The starting design is a 121-residue nanobody that sits against a largely helical surface of its target, a Fic family protein from Bacteroidales. All structures and outcomes here are computed predictions, judged at the interface, not measurements.

Target sequence: MLIQKMEDSYMTMRDMADVCDIKDLKYFRESYIIPPLEDELIERLYSNQPKHPKQKYRLTEAAKEWLTGKN

Starting nanobody: DVQLQESGGGSVQAGGSLTLSCTASGLTSSNPVMGWYRQAPGKERELIATILSRGVPFYKDSVQGRFIITRDNTGDNTKSTVTLQMNRLKPEDTAVYYCNTFNFRTGESTWGQGTRVTVSS

Residues are numbered sequentially along each chain, not by an antibody scheme. The binder's CDR2 loop covers target Pro35 and Pro36 and reaches the acidic Glu38 and Asp39. CDR3 gathers around target Trp66, while the framework touches both ends of the target chain. Each mutant is made from, and compared with, the best design so far, and only improvements are kept.

Does Asn100Leu, replacing a CDR3 residue hydrogen-bonded to target Trp66, damage binding? It doesn't; predicted binding is stable. Leucine rests against Trp66, and binder Thr50 now hydrogen-bonds to that tryptophan, which may offset the lost bond.

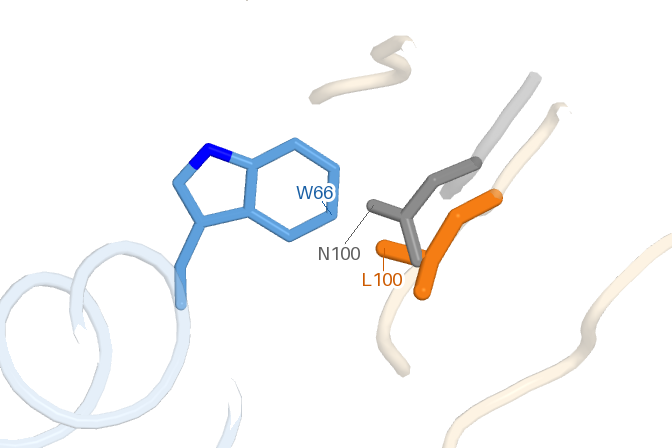
Asn100Leu beside target Trp66, with the old side chain gray, the new one orange and target residues blue. Dashes in these pictures mark polar contacts in a single prediction; the description keeps to bonds found in a majority of the models.

How does Phe102Trp rate, enlarging a CDR3 ring that lies against target Ala62, Glu65 and Trp66? Very harmful, by prediction. The mutant cannot be placed reliably on the target, perhaps because the rigid double ring is too broad.

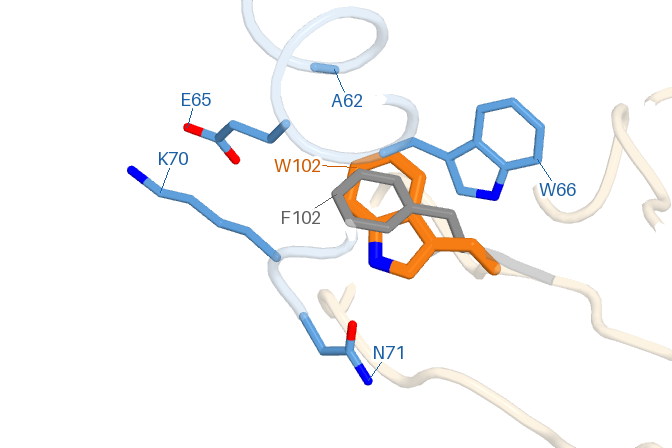
Phe102Trp with target Ala62, Glu65 and Trp66.

Does Phe58Tyr affect binding, given that this CDR2 phenylalanine touches target Met1, Leu2, Ile3, Tyr32 and Pro36? It isn't predicted to. Tyrosine keeps Met1 and Tyr32 and hydrogen-bonds to the backbone of target Ser31, apparently trading some nonpolar contact for a polar one.

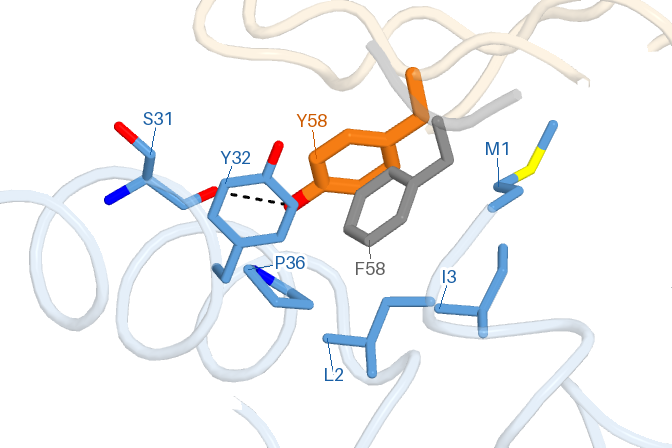
Phe58Tyr with target Met1, Ser31 and Tyr32.

Binder Leu52, in CDR2, nestles against target Pro35, Pro36 and Leu41. Does Leu52Phe damage binding? It does; predicted binding suffers. No dependable arrangement emerges, suggesting that this nonpolar patch needs the right shape as well as a hydrophobic partner.

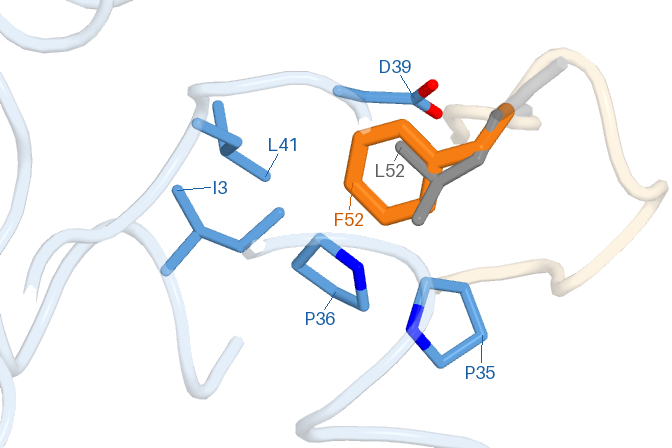
Leu52Phe with target Pro35, Pro36 and Leu41.

How does Ser109Leu rate, at a CDR3 serine that touches target Asn71? Harmful, the prediction says. Leucine keeps that contact and adds target Gly69, so the contacts alone don't explain the decline.

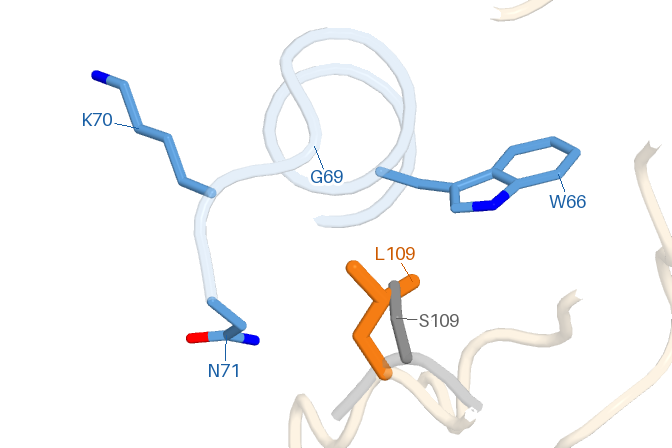
Ser109Leu with target Gly69 and Asn71.

Does Pro57Leu affect binding, when this CDR2 proline only grazes target Tyr32? It seems to: predicted binding weakens sharply. The binder's placement becomes uncertain. Proline restricts the backbone and may hold its neighbors in position for binding.

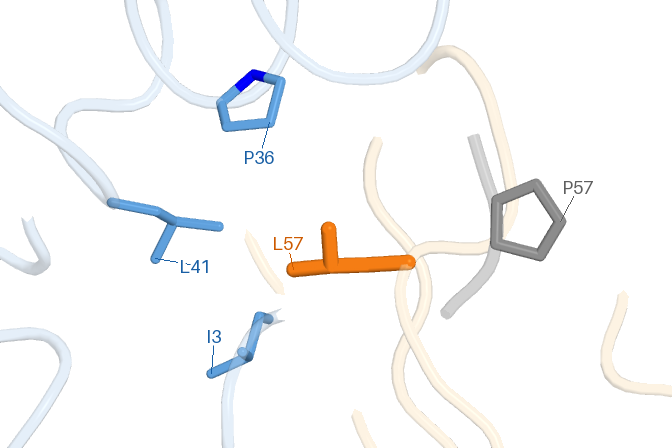
Pro57Leu with target Ile3, Pro36 and Leu41.

Does Ser109Ala, removing the hydroxyl from the serine beside target Asn71, harm binding? It doesn't; modelled binding holds steady. Alanine still touches Asn71, so the hydroxyl looks dispensable.

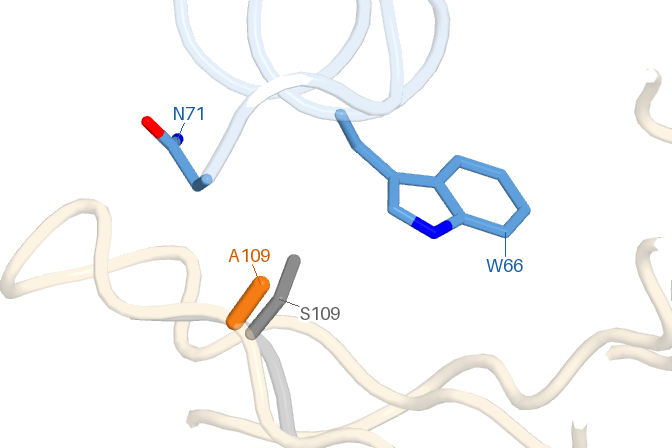
Ser109Ala with target Trp66 and Asn71.

How does Phe58Trp rate, enlarging the ring that meets the target's first three residues, Tyr32 and Pro36? It is predicted to be very harmful. The complex has no trustworthy arrangement, plausibly because tryptophan overfills this space.

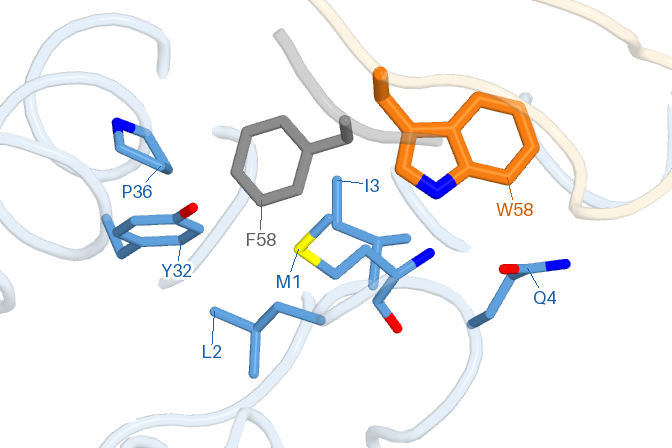
Phe58Trp with target Met1, Ile3, Tyr32 and Pro36.

Binder Ser53, in CDR2, hydrogen-bonds to target Asp39 through both backbone and side chain. Does Ser53Asn affect binding? It seems to: computed binding weakens. Only the backbone bond survives, and the longer amide may fit poorly so close to the aspartate.

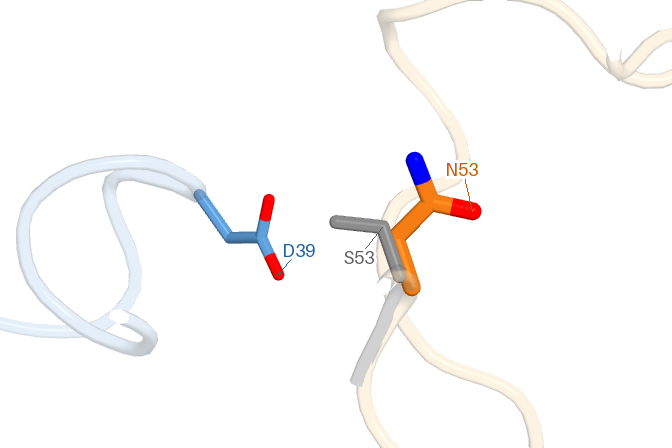
Ser53Asn with target Asp39.

Does Ser109Glu, putting a charge where serine meets target Asn71, damage binding? It does; binding is expected to suffer. The new contacts cannot be assigned reliably. Since leucine also does worse and alanine is tolerated, this position probably prefers a small residue.

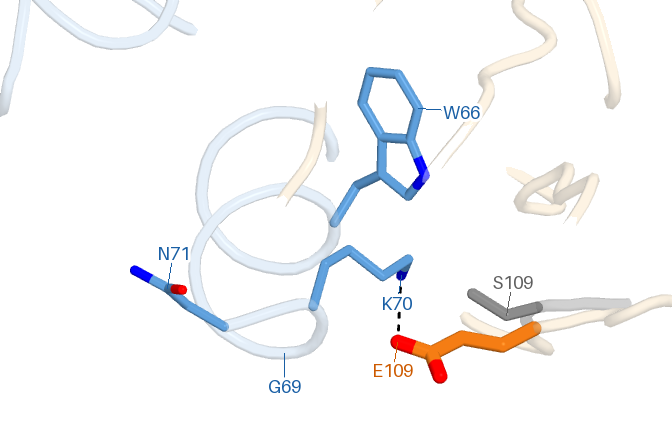
Ser109Glu with target Gly69, Lys70 and Asn71.

How does Leu52Pro rate, at the leucine covering target Pro35, Pro36 and Leu41? Severely harmful, in the prediction. The binder finds no convincing position. Proline may both leave the patch uncovered and distort CDR2.

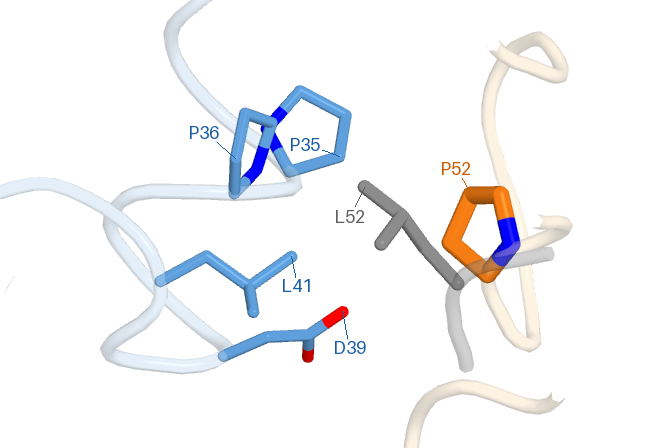
Leu52Pro with target Pro35, Pro36 and Leu41.

Does Phe102Tyr, adding a hydroxyl to the ring against target Ala62, Glu65 and Trp66, affect binding? It seems to: predicted binding improves, and this becomes the best design so far. Tyrosine keeps only Trp66, and binder Asn100 loses its hydrogen bond to that residue. However, binder Arg54, Val56 and Phe104 gain close contact with target Glu38, Ser31 and Trp66, respectively, so the benefit may come from the wider interface settling differently.

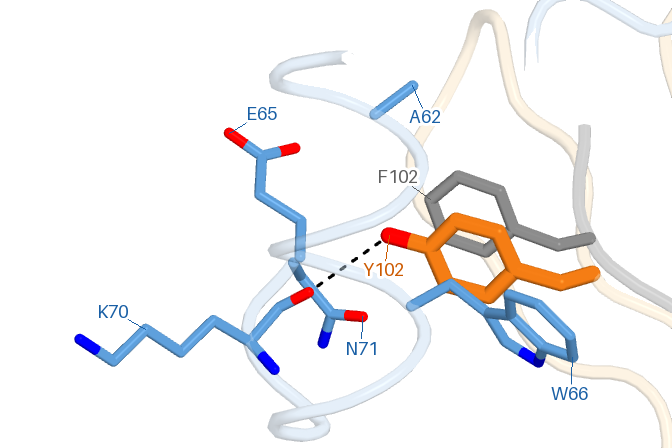
Phe102Tyr with target Ala62, Glu65 and Trp66.

With binder Tyr102 in place, does Ser53Thr damage binding by replacing the serine doubly bonded to target Asp39? It doesn't; predicted binding is about the same. Threonine hardly reaches Asp39, while binder Phe58 picks up target Leu41. The hydrogen bonds thus seem replaceable, and losing one may not be the whole reason asparagine does worse.

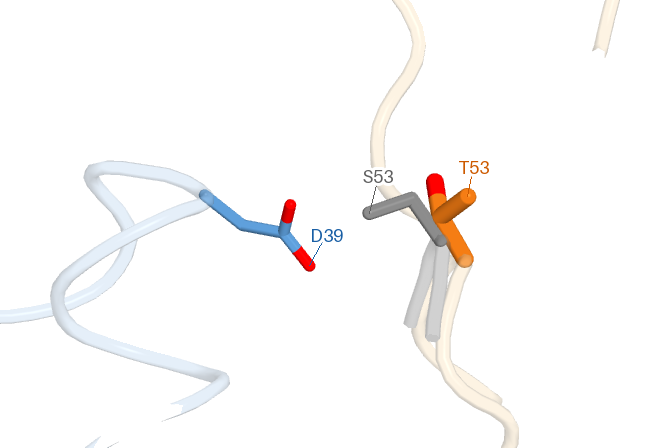
Ser53Thr with target Asp39.

How does Thr50Ser rate, trimming a methyl group from a CDR2 residue that leans on target Trp66? Harmful, as modelled. Serine still touches Trp66, and binder Phe58 gains target Leu41, so the contacts give no clear cause. The methyl may make for a snugger fit against the ring.

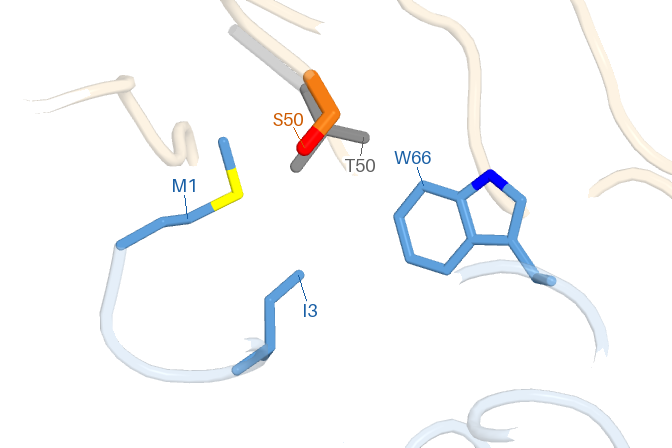
Thr50Ser with target Met1, Ile3 and Trp66.

Does Tyr102Arg, exchanging the ring on target Trp66 for a long, positively charged side chain, affect binding? It seems to: computed binding improves, and arginine is carried forward. It lies along target Glu65 and Trp66, forms a salt bridge with Glu65 and hydrogen-bonds to the backbone of target Lys70. Binder Tyr37 also gains contacts with target Trp66 and Gly69. Arginine probably suits this site because its flexible stem covers the tryptophan while its tip pairs with the acid.

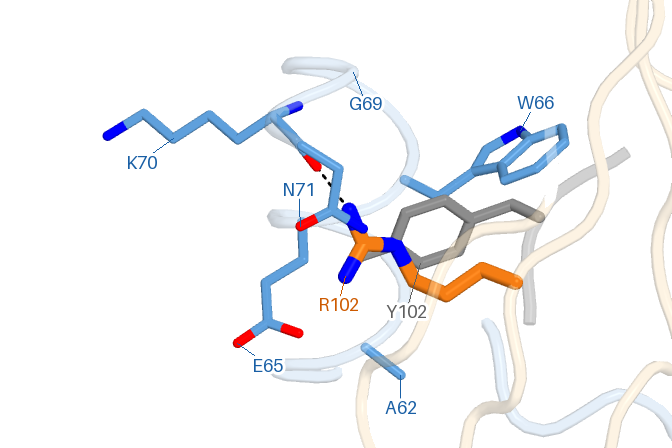
Tyr102Arg with target Glu65, Trp66 and Lys70.

Binder Phe58 now touches target Ile3 and Tyr32. Does Phe58Leu damage binding? It doesn't; predicted binding improves, and leucine joins Arg102 in the best design so far. It contacts target Met1 and Tyr32, while binder Leu47 gains Met1 and binder Val33 gains target Asp39. A smaller hydrophobic side chain may let the surrounding surfaces close together.

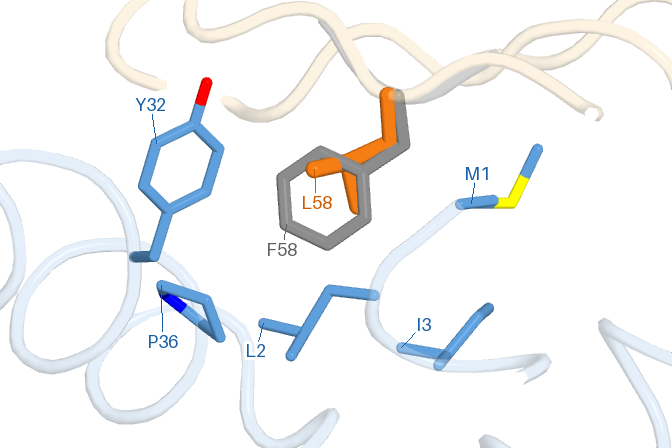
Phe58Leu with target Met1, Ile3 and Tyr32.

How does Leu58Tyr rate, returning a ring to the position that touches target Met1 and Tyr32? Very harmful to predicted binding. Tyrosine adds target Ile3, but the contacts just gained by binder Val33 and Leu47 disappear, as does the salt bridge from binder Asp61 to target Lys5. The ring may push the surfaces apart. Tyrosine's earlier neutral result is a comparison with phenylalanine, in a design without Arg102.

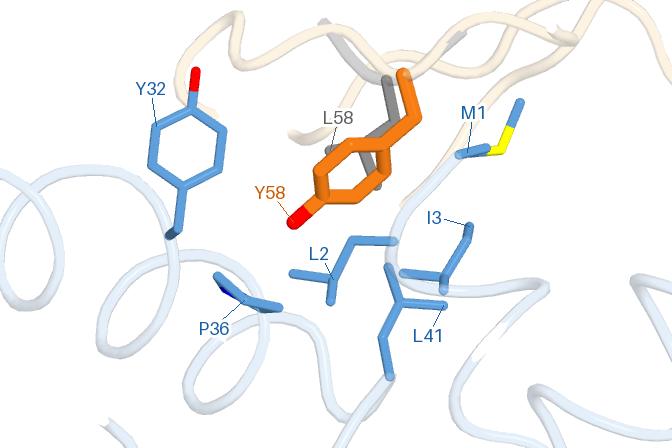
Leu58Tyr with target Met1, Ile3 and Tyr32.

The best design overall is Phe58Leu/Phe102Arg. It is predicted to bind far better than the starting nanobody, and its interface is modelled with confidence.

Final sequence: DVQLQESGGGSVQAGGSLTLSCTASGLTSSNPVMGWYRQAPGKERELIATILSRGVPLYKDSVQGRFIITRDNTGDNTKSTVTLQMNRLKPEDTAVYYCNTRNFRTGESTWGQGTRVTVSS

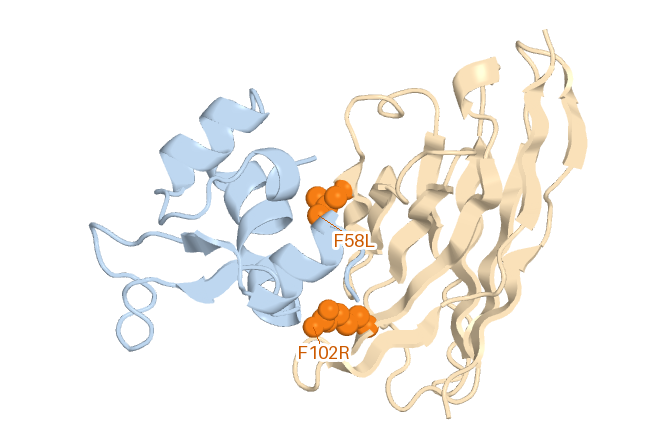
The final complex, with the target pale blue, the binder pale orange and the Phe58Leu/Phe102Arg side chains as orange spheres.

The predictions favor a binder that covers this target's nonpolar patches without crowding them and pairs with the charges beside them. Around target Trp66, that means binder Thr50, Phe104 and, at 102, an arginine that also reaches target Glu65. Position 100 accepts asparagine or leucine in the starting design. Leucine is the best residue tried at 52, against target Pro35, Pro36 and Leu41, and at 58, against target Met1 and Tyr32.

At the edges, the predictions favor serine or threonine at binder position 53, near target Asp39, and serine or alanine at 109. Binder Arg54 and Asp61 form salt bridges with target Glu38 and Lys5, though no mutant tests them. The choices predicted to hurt are tryptophan at 58 or 102, tyrosine in place of Leu58, phenylalanine or proline at 52, asparagine at 53, serine at 50, larger residues at 109, and leucine in place of Pro57, which seems to matter despite scarcely meeting the target.